Engineer: The target is methylated-DNA--[protein]-cysteine S-methyltransferase from Periweissella, possibly just one domain of it.

Target sequence: MQQLYFQTIIWQQIPFTLIANDHALVYISTQKDFQTELTTRYGSVQLAAKATPIISLAITELNNYFKQPSTPFTVPLEPLVATSFQKLVWQGLTTIPVGTTLSYQQLAQQLKRPSSTRAVASAVAKNPFLIMVPCHRIIRNDGQLGQYRSGSTLKAQLLALETSQTNLT

Starting minibinder: MESDAEILEKIELLRFIMRVYFREHRGPRARRARRRLRRKYRAARRAGDLREGYLEFAAALHEVLMNS

The predicted pose of the binder on its target:
Amino acid sequence: MQQLYFQTIIWQQIPFTLIANDHALVYISTQKDFQTELTTRYGSVQLAAKATPIISLAITELNNYFKQPSTPFTVPLEPLVATSFQKLVWQGLTTIPVGTTLSYQQLAQQLKRPSSTRAVASAVAKNPFLIMVPCHRIIRNDGQLGQYRSGSTLKAQLLALETSQTNLT
Amino acid sequence: MESDAEILEKIELLRFIMRVYFREHRGPRARRARRRLRRKYRAARRAGDLREGYLEFAAALHEVLMNS
């Protein structure tokens, strides 16, 4: 049974629960019942509310992002479970600049997997690191997005935050 | 400096963000805010100074999304 630690911060009345082991952040949740979310996804885990050095660093960096979205993230990220393909996709997401977007097809092309757009979309949906791995910067080509409730509002707010900080020069 | 084409692309991104937000926000206050932002979008598209139009639309959008 794995021991994990968590703390929650609030931004725009949305809770962000940062979950870590002793050396890396492993998950970011916006769900009220993040404990059930983790158990459903990863099986039995032990959770303790604790401000570990990893969690404190992650909180500092997330607060800095909310103030200035171009601020880099340095906290180590380690997914509890990931396929090699998922890691490839999530790495690709980190290359999308603040205040810009890519479509799922464009990301698939960038990863040299243009026939794998559905698999790319599935991997994007399973991103465990909201904001720090910027899945909010992926959109559909037709200007629509796949909707999940809290994600739609949060996605709009993150993109608005990022575009308000982009200077035209 | 960004070209007119690049600025127009950013204006369309702001419109997309507006559409995403208002899918979940449908009350009378939200409808009034959406109408105001649509006017800002149209004004930005037609602005003689596209940079200024973009900045005005972006500021209005940010105000609605962040100051509820």

Analyst: Every structure and binding effect here, however plausible, is computed rather than measured.

Engineer: The first step edits the binder with S3T, F16I and K40L. Of these, only F16 touches the target, at I139 and G143. Which way, if any, does predicted binding move?

Analyst: Downward, so the start remains our baseline. I16 keeps only I139, and binder E24 loses its hydrogen bond to the target's T153 backbone. No single edit can be blamed.

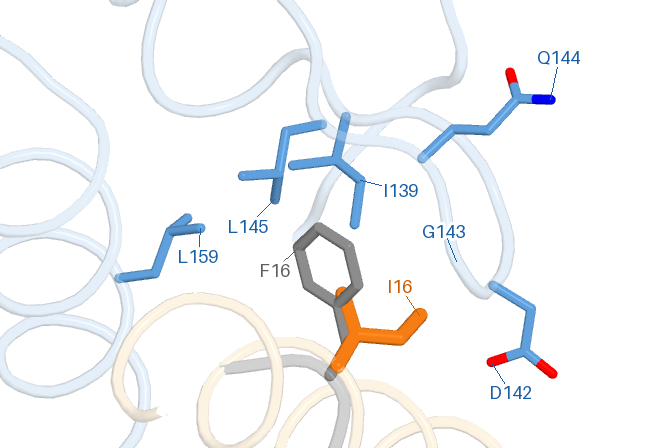
F16I near target I139 and G143, with the old side chain gray, the new one orange and target residues blue. Dashes in these pictures mark polar contacts in a single prediction; a bond that most other predictions lack is treated as absent in the text.

Engineer: Next are R19F, E24I and L65V. R19 grazes target G143, E24 hydrogen-bonds to T153, and L65 lies against A156 and A160. Would this variant bind less well than the baseline?

Analyst: Yes, far less well in the prediction, with no reliable pose. Isoleucine cannot make glutamate's side-chain hydrogen bonds, and valine is shorter than leucine; either may matter.

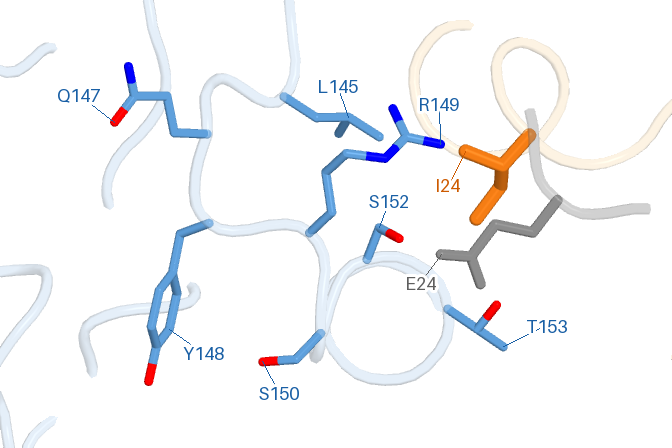
E24I near target S152 and T153.

Engineer: Now F16I with V20G, both in the first helix. F16 contacts target I139 and G143; V20 contacts L145, S152 and A156. True or false: this binds less tightly than the baseline.

Analyst: False; it is predicted to bind far more tightly and becomes the baseline. I16 meets target G143, Q144 and L145, while G20's backbone hydrogen-bonds to S152. Removing that side chain probably lets the helix settle closer, though neither edit is isolated.

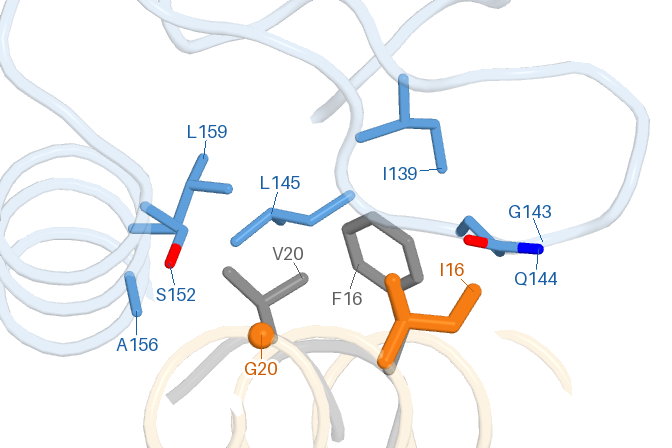
F16I and V20G near target G143, L145 and S152.

Engineer: What happens with I17V, Y54F and H62L? I17 rests on target A156 and L159. In the third helix, Y54 hydrogen-bonds to T163's backbone and touches L168, and H62 touches S164.

Analyst: Predicted binding goes up, and all three edits join the baseline. V17 keeps its partners, F54 packs against T163, and L62 adds A160. Binder K10, L13 and L14 also gain contact with this target helix, while contacts with the target's tail recede. Nonpolar side chains seem to suit its small exposed residues.

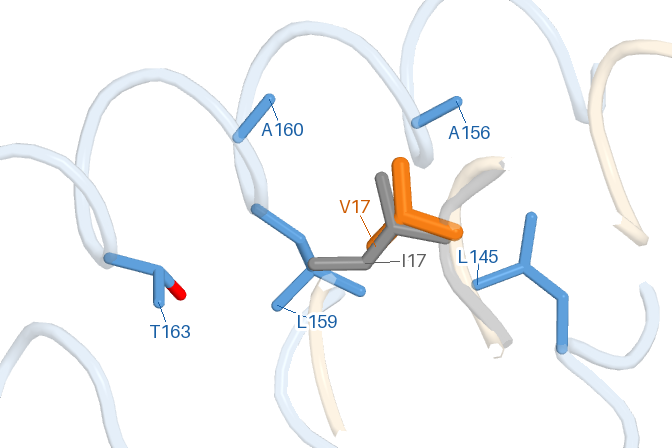
I17V near target A156 and L159.

Engineer: Is S3T with G48P and E52A an upgrade? None of those positions has a lasting target contact.

Analyst: No, more of a predicted sidegrade, so the baseline stands. The replacements also stay clear of the target, which probably explains it.

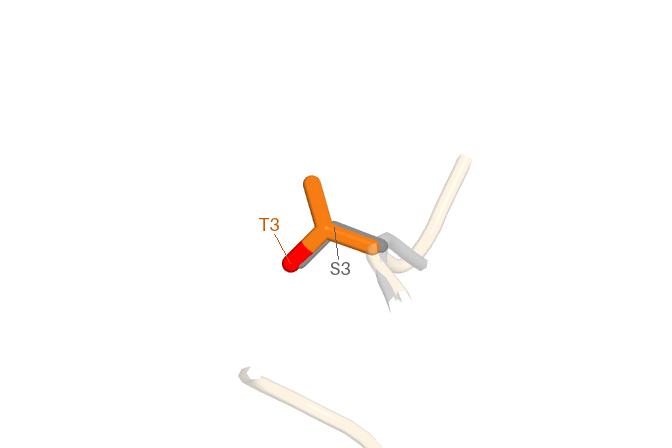
S3T, with no target residue close enough to draw.

Engineer: K40 and E63 also lack steady contacts. Where would K40L with E63D move binding?

Analyst: It stays about level in the model, and neither edit is kept. Neither new side chain engages the target, though binder A58 now rests against target S164.

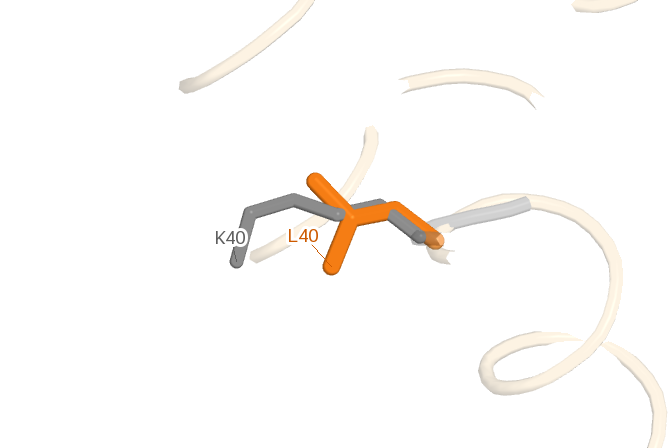
K40L, with no target residue in drawing range.

Engineer: Take I16R and G20V. I16 sits against target G143 and L145; G20 just brushes L145 and S152. Would binding be weaker than the baseline's?

Analyst: Yes, the prediction is much weaker. R16 keeps only G143, and V20 presses on L145. Arginine may be a poor partner for that leucine, and valine may hold the helix away.

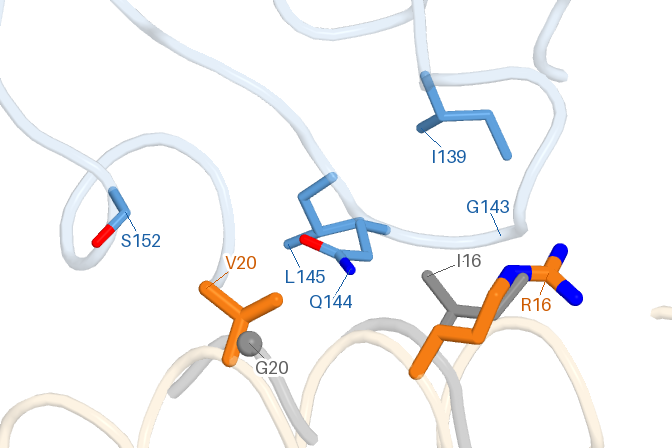
I16R and G20V near target G143 and L145.

Engineer: Then E2Y and M66Q. E2 skims target N167, and M66 lies against W11, Q12 and Q157. True or false: binding is looser than the baseline's.

Analyst: True, as modelled. Y2 reaches target T166, N167 and L168, but Q66 keeps only Q12. A polar amide probably suits the tryptophan less than methionine does, and the added tail contacts evidently don't compensate.

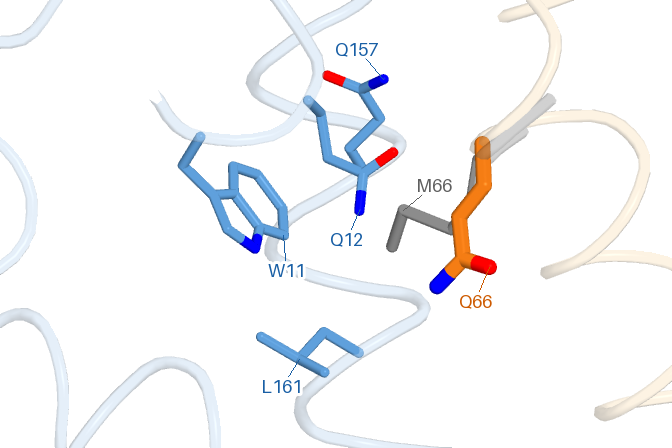
M66Q near target W11, Q12 and Q157.

Engineer: What happens with V17I, G20V and L62I? V17 touches target A156 and L159, G20 grazes L145 and S152, and L62 covers A160 and S164.

Analyst: Predicted binding falls sharply. I17 adds A160 and V20 meets L145, but I62 loses S164 and binder L14 loses A160. Extra bulk on the first helix may disturb its seating.

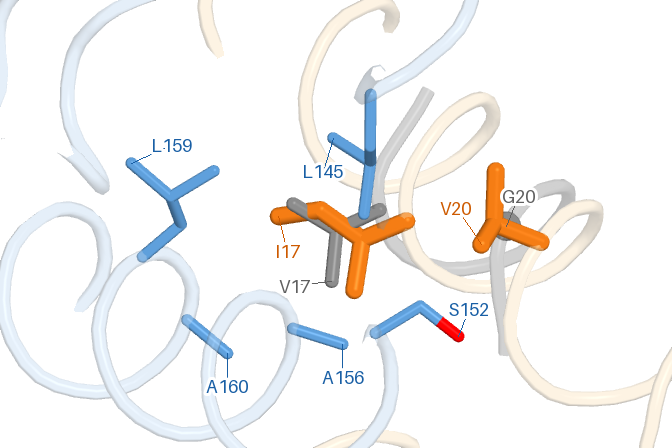
V17I and G20V near target L145, A156 and A160.

Engineer: Is I16L, V17F and L65A an upgrade? I16 contacts target G143 and L145, V17 contacts A156 and L159, and L65 contacts A156 and Q157.

Analyst: No, a large predicted downgrade, with no dependable placement. Phenylalanine may crowd the target helix, while alanine would give up leucine's packing.

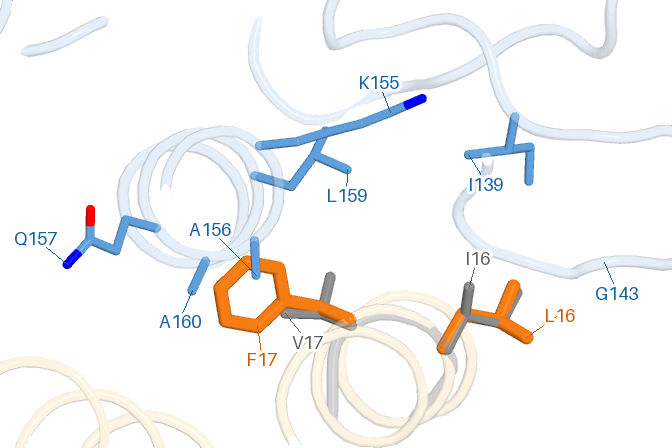
V17F and I16L overlaid on the baseline pose, near target G143, A156 and L159.

Engineer: Consider G20L, Y21F and L62H. G20 is barely against target L145 and S152, Y21 leans on T153, and L62 on A160 and S164. Which way does binding go?

Analyst: Steeply downward, by prediction. L20 reaches L145 and A156, F21 keeps T153, and H62 hydrogen-bonds to A160 and S164. Those gains don't explain the drop. Bulk at binder position 20 is again a suspect, as I16 shifts off target G143.

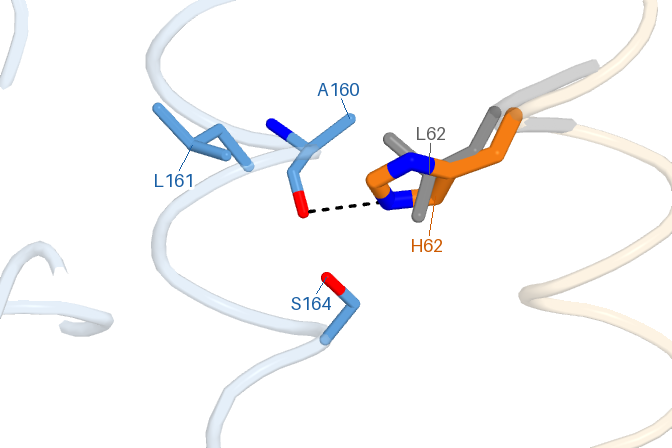
L62H near target A160 and S164.

Engineer: Would L13F, I16A and M66L bind less well than the baseline? L13 touches target T101 and T163, I16 touches G143 and L145, and M66 touches W11, Q12 and Q157.

Analyst: Yes, it is expected to bind far less well. F13 adds L159 and L66 keeps methionine's partners, but A16 hardly reaches G143. Binder V17 also loses L159, and L65 loses A156. A gap at 16 or crowding at 13 could be responsible.

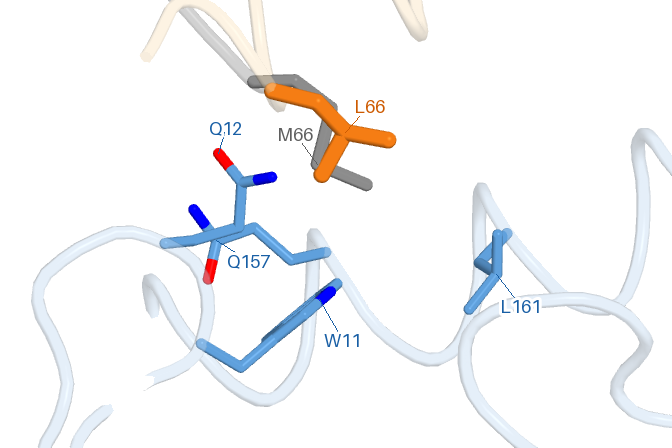
M66L near target W11, Q12 and Q157.

Engineer: Now V17T, Y21N and E24D. V17 meets target A156 and L159, Y21 meets T153, and E24 hydrogen-bonds to S152. True or false: binding is weaker than the baseline's.

Analyst: True, much weaker as computed, and no convincing pose emerges. Threonine brings a hydroxyl to a nonpolar patch, asparagine removes the ring, and aspartate shortens the reach. Any could contribute.

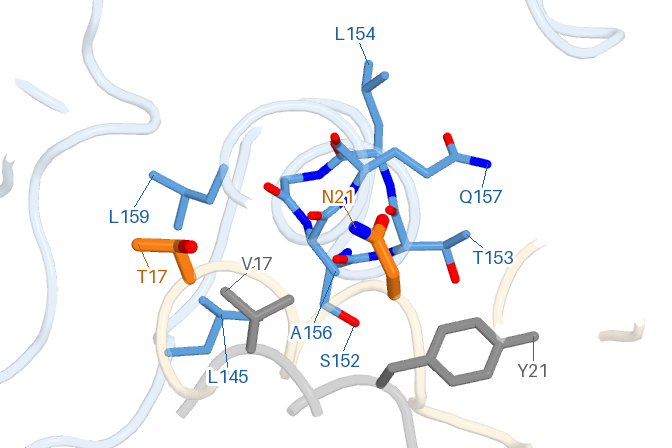
V17T and Y21N overlaid on the baseline pose, near target T153, A156 and L159.

Engineer: What happens with K10D, L62A and L65K? K10 rests on target T163, L62 on A160 and S164, and L65 on A156 and Q157.

Analyst: Modelled binding drops heavily, and the pose is uncertain. Replacing both leucines probably strips nonpolar cover from the target's alanines, although the charge reversal at 10 may also count.

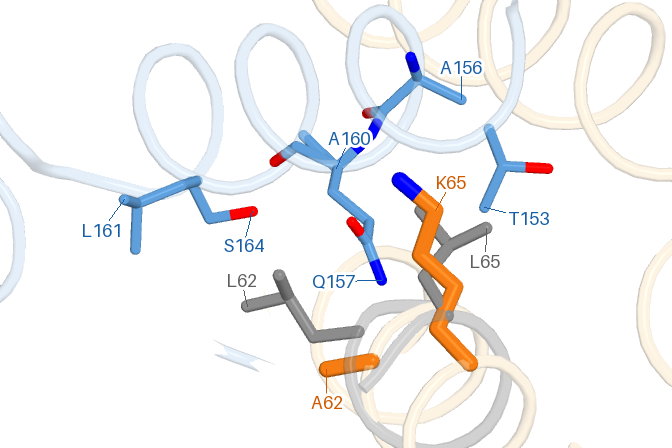
L65K and L62A overlaid on the baseline pose, near target A156, A160 and S164.

Engineer: Is K10L with A58F an upgrade? K10 contacts target T163, and A58 just reaches S164.

Analyst: No, a severe predicted downgrade, without a trustworthy pose. There may be no room for a ring beside S164, but K10L cannot be cleared.

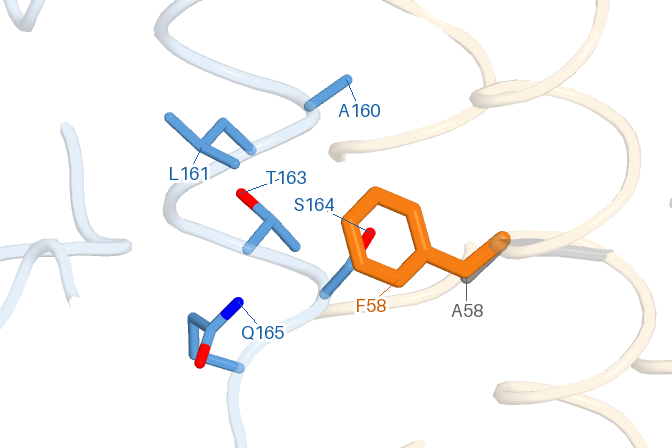
A58F overlaid on the baseline pose, near target T163 and S164.

Engineer: Where would V17A and R19M move binding? V17 lies against target A156 and L159, and R19 brushes G143.

Analyst: Predicted binding stays roughly put, so the baseline holds. A17 keeps only A156, and M19 has no lasting contact. Binder G20 and E24 gain hydrogen bonds involving target S152, perhaps offsetting the lost packing.

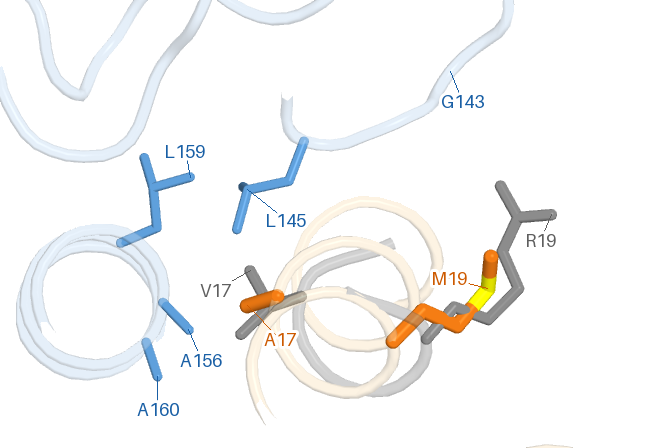
V17A and R19M near target G143, A156 and L159.

Engineer: Which design is best overall?

Analyst: The one carrying F16I, I17V, V20G, Y54F and H62L. It has a confidently modelled interface and is predicted to bind far better than the start.

Final sequence: MESDAEILEKIELLRIVMRGYFREHRGPRARRARRRLRRKYRAARRAGDLREGFLEFAAALLEVLMNS

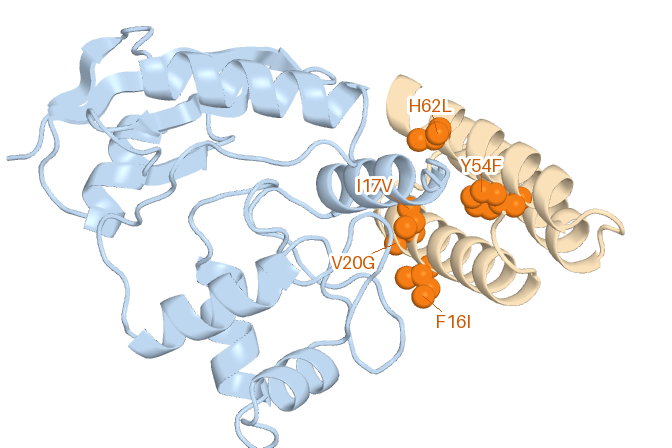
The final complex, with the target pale blue, the binder pale orange and changed side chains as orange spheres.

Engineer: What does this target want from a binder?

Analyst: The predictions favor close, mostly nonpolar packing along the target helix from S152 to S164. On the binder's first helix, that means glycine at 20, valine or alanine at 17, and isoleucine at 16 against target G143 and L145. Binder K10, L13, L14 and F54 gather around target T163, while Y21 covers T153 and E24 hydrogen-bonds to S152. On the third helix, they favor leucines at 62 and 65 over target A160 and A156, and methionine at 66 against W11.

They argue against bulk at binder positions 17, 20 and 58, and against shrinking or adding charge to 16, 62 and 65. Extra contacts alone guarantee nothing. Since edits always came in groups, each single-position preference remains an inference.